The starting design is a 65-residue minibinder of three helices, set against a cytoplasmic protein from Galdieria.

Target sequence: MSQSDLILNIRLIKSFEYRNIKYLLLKNVSPSTTGKELKELIDNKIRSQPNLASFLNCAFDTIKVYTLSDQSFKDQSLVINFDHEDWIIGDSETLESKGVSNGAEISYFNMEQYQNFKKNPVTKW

Starting design: GSEEEEAEMLLEDLQSDFMQKNLGASPENRRKYREFRRLFVRALERGMSNEEIALEILRFLRRNQ

Helix 1 lies along the target strand carrying Lys22, Tyr23 and Leu25, while helix 2 reaches target Phe73, Leu78 and Glu105. Every structure and effect here is computed, and nothing rests on a binding measurement. Each mutant is compared with the template, the best design so far, and all replacements are in the binder.

Is the E4L, E8R mutant expected to keep, gain or lose binding? In helix 1, Glu4 grazes target Lys27, while Glu8 rests on target Leu25 and pairs with Lys45.

Result: Likely to lose binding. No reliable pose emerges. Arginine may be repelled by the nearby lysines, though E4L could contribute.

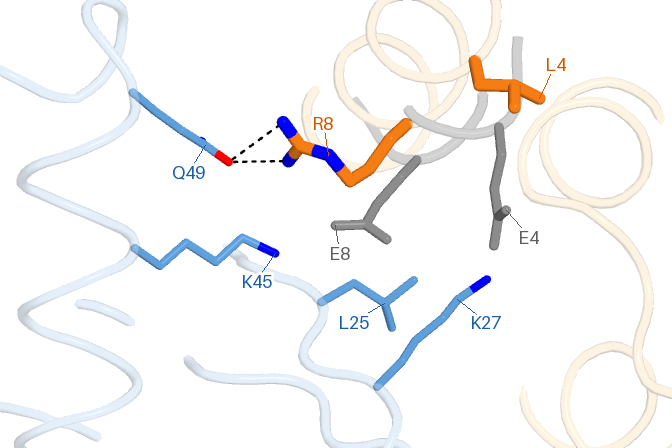
E8R and E4L near target Leu25, Lys27 and Lys45, with old side chains gray, new ones orange and target residues blue. The close-ups each come from a single predicted structure, whose polar contacts are dashed; only those that persist from model to model count as bonds in the text.

True or false: E8Y with L23V would boost affinity? Glu8 pairs with target Lys45, and loop residue Leu23 touches target Arg19 and Leu78.

Result: False; predicted affinity falls. Tyr8 hydrogen-bonds to the target Leu25 backbone but forfeits the salt bridge, and the shorter Val23 keeps only Leu78. Either loss could matter.

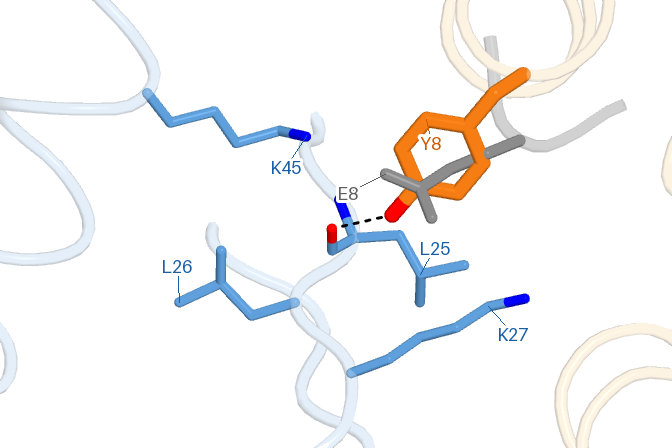
E8Y beside target Leu25, Lys27 and Lys45.

Would the M9R, V41M mutant bind better or worse? Met9 in helix 1 has no lasting contact, and Val41 in helix 2 only brushes target Gly103.

Result: Better, by prediction, so it becomes the template. Met41 settles against target Ser69 and Gly103, plausibly filling space valine cannot. Arg9 skims target Gln49, and binder Arg30 gains a salt bridge to target Asp75.

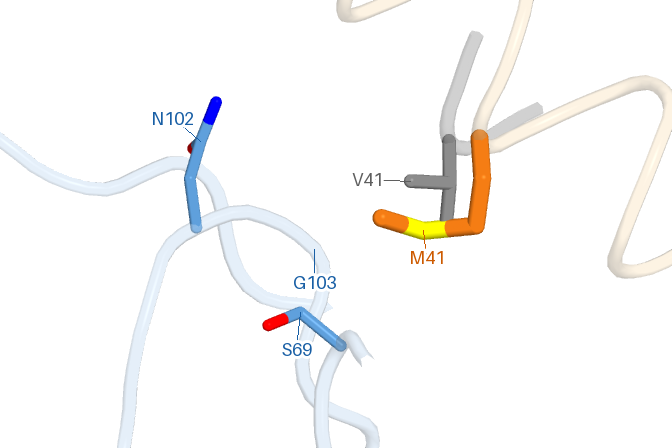
V41M beside target Ser69, Asn102 and Gly103.

Is there any binding benefit from R30F with E45L? In helix 2, Arg30 bonds to target Asp75 and the Gln76 backbone, while Glu45 has no regular partner.

Result: None; the pair is a predicted liability. Phe30 meets target Phe73 and Leu78, and Leu45 meets target Asn102, but this packing may not repay the lost polar bonds.

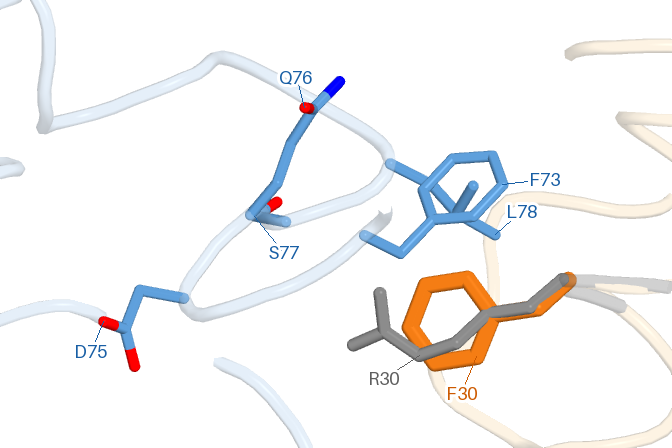
R30F among target Phe73, Asp75, Gln76 and Leu78.

With E45R and I53T, does the binder hold on any differently? Neither Glu45 nor Ile53, in helix 3, stays in touch with the target.

Result: Yes, it is modelled to hold on better, and both replacements are kept. Binder Leu44 now reaches target Asn102, but neither new residue makes a lasting contact, so the gain is largely unexplained.

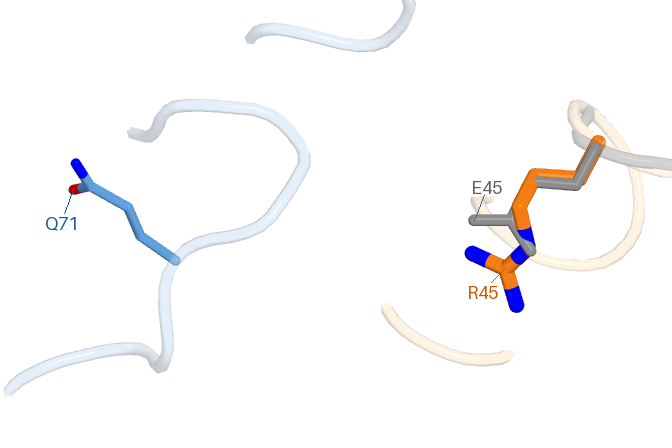
E45R near target Gln71.

Would L23M with R37T hurt binding? Leu23 touches target Arg19, Ile21 and Leu78. Arg37, in helix 2, pairs with target Glu105 and bonds to the Gly103 backbone.

Result: Yes, it is predicted to hurt. Met23 keeps leucine's partners and adds a backbone hydrogen bond, but Thr37 hardly reaches Glu105. Losing arginine's bonds with little in return may be the cost.

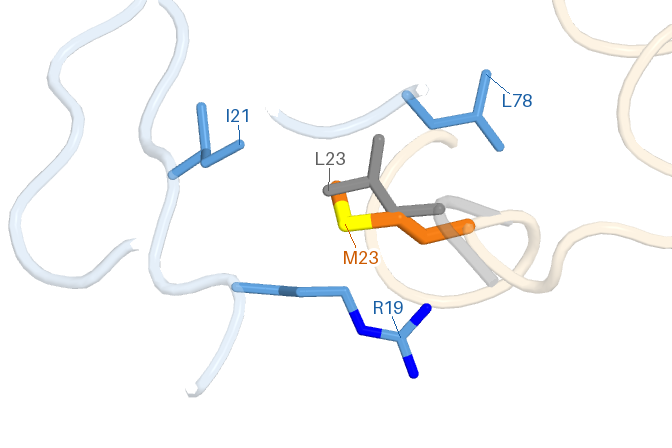
L23M beside target Arg19, Ile21 and Leu78.

Should the E12Y, S16A mutant keep, gain or lose binding? In helix 1, Glu12 bonds to target Lys45 and the Leu25 backbone, and Ser16 to the target Tyr23 backbone.

Result: Likely to lose a great deal. No dependable pose is found, perhaps because two anchors to the strand's backbone are disturbed together.

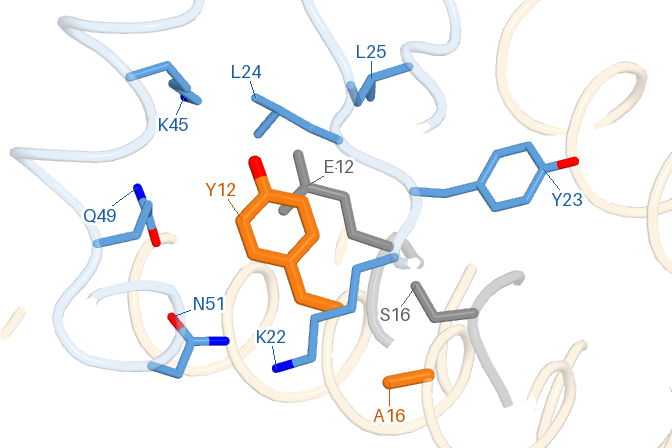
E12Y and S16A along target Lys22, Tyr23, Leu25 and Lys45.

True or false: D13E, S16Y and L44K would raise affinity? Asp13 pairs with target Lys22, Ser16 sits against the same strand, and Leu44 in helix 2 touches target Ile7 and Asn102.

Result: False; predicted affinity drops sharply, and the pose is uncertain. Tyrosine may be too bulky for serine's place, and lysine may suit Ile7 poorly, but the effects cannot be separated.

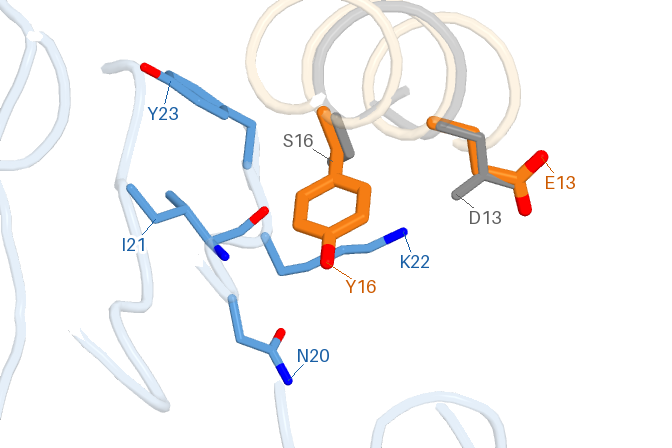
S16Y and D13E near target Lys22 and Tyr23, with the mutant laid onto the template's pose.

Would N29A with R34P bind better or worse? In helix 2, Asn29 grazes target Leu78 and Arg34 leans on target Phe73.

Result: Worse, in the prediction. Pro34 still touches Phe73, but Ala29 has no partner and binder Arg30 loses its salt bridge. Proline may strain the helix.

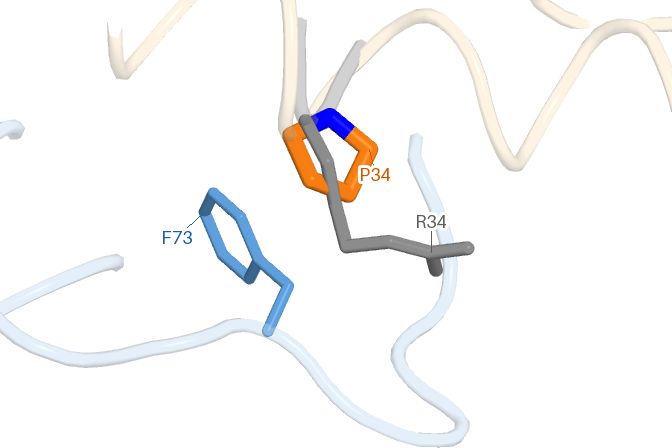
R34P beside target Phe73.

Does binding benefit from E8M, E12S and M19F? Both glutamates pair with target Lys45, and Met19, also in helix 1, rests on target Tyr23.

Result: No, they are a large predicted liability. Ser12 keeps the bond to the target Leu25 backbone, and Met8 and Phe19 widen their packing. Both bridges to Lys45 vanish, however, which may outweigh this.

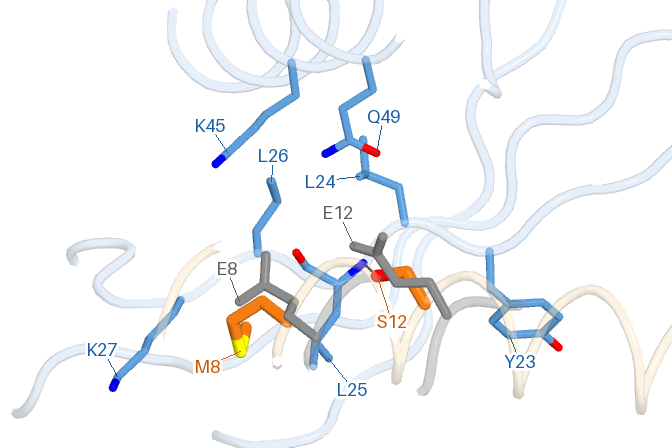
E12S and E8M near target Leu25, Lys27 and Lys45.

Do Q15E and R34L change the binder's hold? Gln15 in helix 1 lies against target Tyr23, and Arg34 against target Phe73.

Result: Yes, the modelled hold is far weaker. Both contacts survive and Glu15 bonds to target Asn9, though some packing fades elsewhere. Contacts explain little; added negative charge near target Glu105 is one possibility.

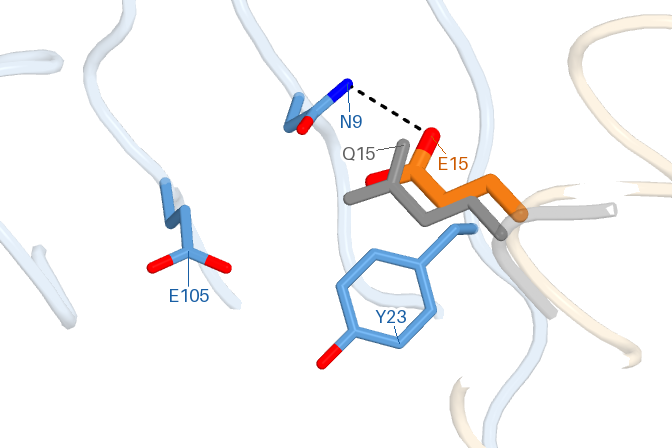
Q15E beside target Asn9, Tyr23 and Glu105.

Would S16T with Y33F hurt binding? Ser16 bonds to the target Tyr23 backbone, while Tyr33 in helix 2 touches target Leu78 and hydrogen-bonds to Glu105.

Result: Yes, harm is predicted. Thr16 preserves serine's contacts, whereas Phe33 keeps only Leu78. The missing hydroxyl is a plausible cause, though threonine's bulk may count too.

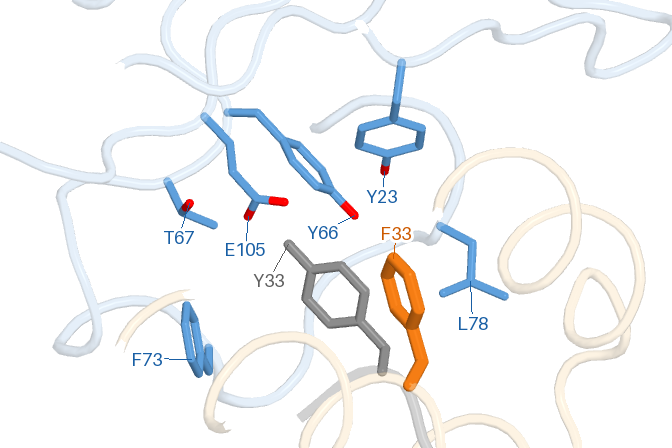
Y33F among target Tyr23, Phe73, Leu78 and Glu105.

Is the L23M, A25P, L61I mutant expected to keep, gain or lose binding? Leu23 touches target Arg19, Ile21 and Leu78; Ala25 in the loop and Leu61 in helix 3 have no stable partners.

Result: Likely to gain, and it becomes the template. Met23 extends to target Val79, Pro25 brushes target Arg19, and Ile61 stays clear. Proline may steady the loop, but no replacement is isolated, and L23M has also appeared in a weaker mutant.

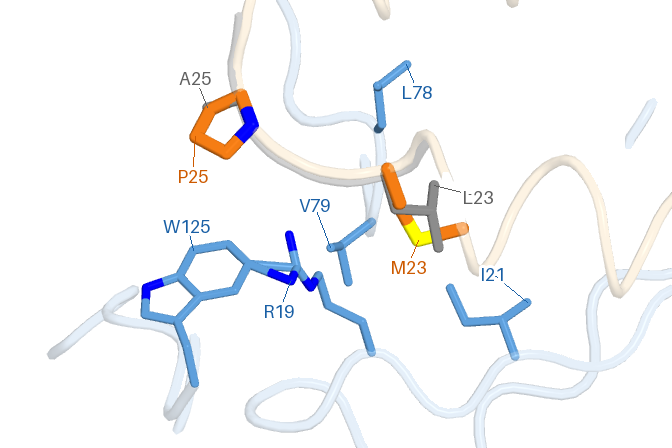
L23M and A25P near target Arg19, Ile21, Leu78 and Val79.

True or false: E6M with F40L would boost affinity? Glu6 in helix 1 has no lasting contact, and Phe40 in helix 2 rests on target Leu25.

Result: False; computed affinity goes down. Met6 finds no partner, Leu40 only skims target Asn9, and binder Arg37 loses its bond to target Gly103. The smaller leucine may leave a gap in this setting.

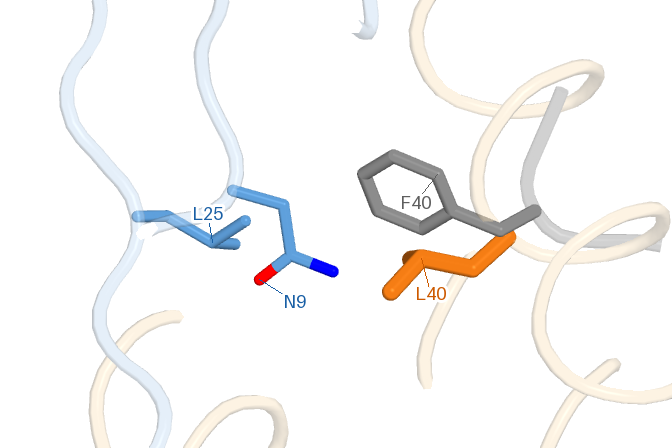
F40L beside target Asn9 and Leu25.

Would R37T with E52Q bind better or worse? Arg37 bonds to target Glu105 and Gly103, while Glu52 in helix 3 is out of contact.

Result: Worse, as modelled. Gln52 has no partner and Thr37 scarcely meets Glu105. Binder Arg45 gains a bond to target Asn102, but arginine's lost bonds at position 37 again seem unrepaid.

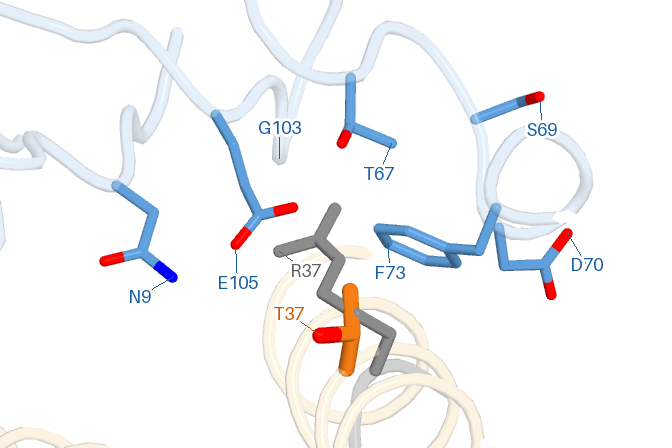
R37T near target Gly103 and Glu105.

Is there a benefit from R9S with R34M? Arg9 now lies against target Gln49, and Arg34 against target Phe73.

Result: None; they are a predicted liability. Ser9 falls short of Gln49, while Met34 retains Phe73. Every mutant lacking Arg34 keeps that contact yet does worse, hinting that its charge matters, though it never changes alone.

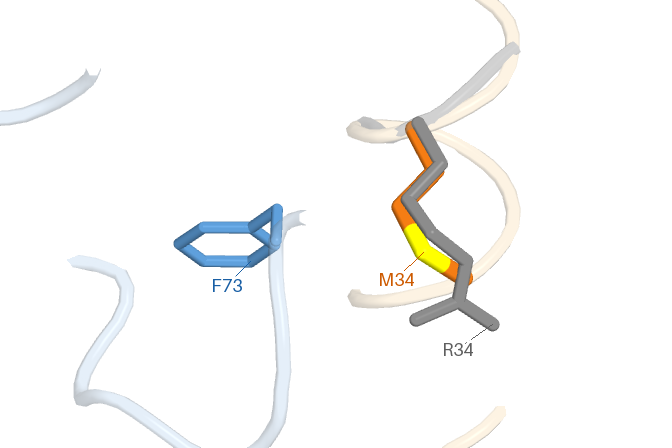
R34M beside target Phe73.

With S16G and M19F, does the hold change? Ser16 touches target Lys22 and bonds to the Tyr23 backbone, and Met19 rests on that tyrosine.

Result: Yes, the predicted hold weakens greatly. Phe19 adds target Ile21 and Leu78, but Gly16 loses the hydrogen bond and may loosen the helix. Phe19 may also crowd binder Met23, which loses target Ile21 and Val79.

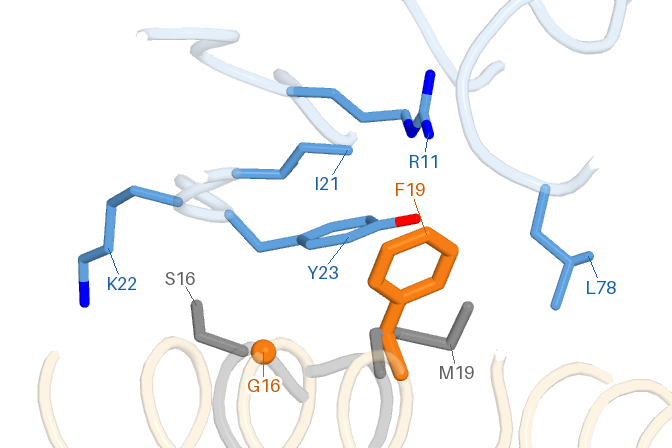
M19F and S16G near target Ile21, Lys22, Tyr23 and Leu78.

Would R37T with F40L hurt binding? Arg37 holds target Glu105 and Gly103, and Phe40 lies on target Leu25.

Result: No, it is predicted to help, and both are carried forward. Thr37 now sits against Glu105, and Leu40 lightly touches target Asn9 and Leu25. Binder Tyr33 gains a hydrogen bond to target Arg11, and binder Glu8 a salt bridge to target Lys27. Each replacement fared worse with other partners, so shrinking both neighbours together may let helix 2 seat better.

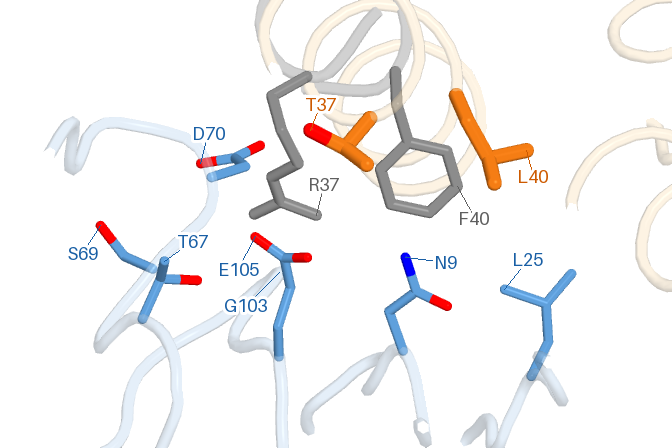
R37T and F40L near target Asn9, Leu25 and Glu105.

Should the E8R, L44P mutant keep, gain or lose binding? Glu8 pairs with target Lys27 and Lys45, and Leu44 touches target Ile7, Leu25 and Lys27.

Result: Likely to lose heavily. The pose shifts and neither new residue holds a contact. Charge repulsion and a proline distorting helix 2 could both contribute.

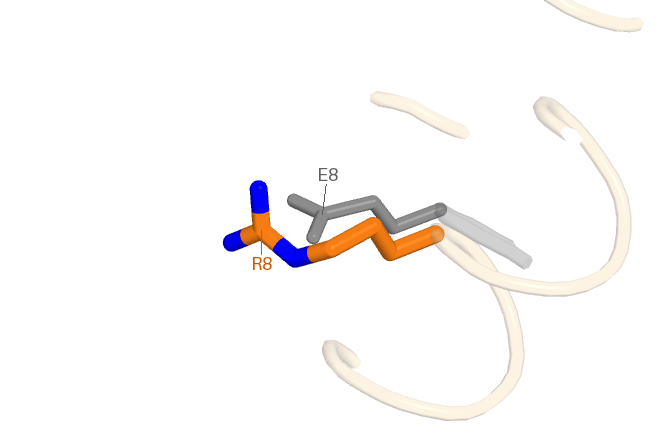
E8R, with the old binder laid onto the new pose and no target residue close enough to draw.

The best design is the R37T, F40L mutant, which also carries M9R, L23M, A25P, V41M, E45R, I53T and L61I. It is predicted to bind far better than the start, with a confidently modelled interface.

Final design: GSEEEEAERLLEDLQSDFMQKNMGPSPENRRKYREFTRLLMRALRRGMSNEETALEILRFIRRNQ

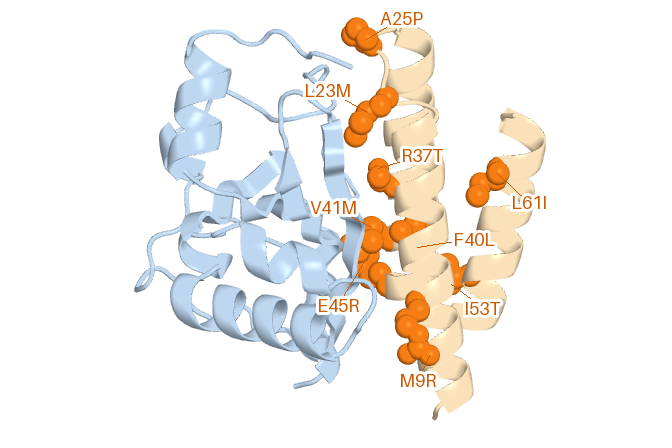
The final complex, with target pale blue, binder pale orange and side chains that differ from the start as orange spheres.

The predictions favor a binder that grips the target strand with polar side chains from helix 1: acidic Glu8, Glu12 and Asp13 facing the target's lysines, Gln15 at target Asn9, and small, hydroxyl-bearing Ser16 at the target Tyr23 backbone. Flexible Met19 and Met23 suit the surface around target Tyr23 and Arg19.

On helix 2, they favor Tyr33 bonding to target Arg11 and Glu105, arginines at 30, 34 and 45 toward the loop holding target Asp70, Phe73 and Asp75, and hydrophobic Met41 and Leu44 over target Ile7 and Leu25. The smaller Thr37 and Leu40 are favored only as a pair.

They argue against removing the acids at 8 and 12, replacing Ser16, putting phenylalanine at 19, 30 or 33, and placing proline within helix 2. Since replacements always come in groups, these preferences remain inferences.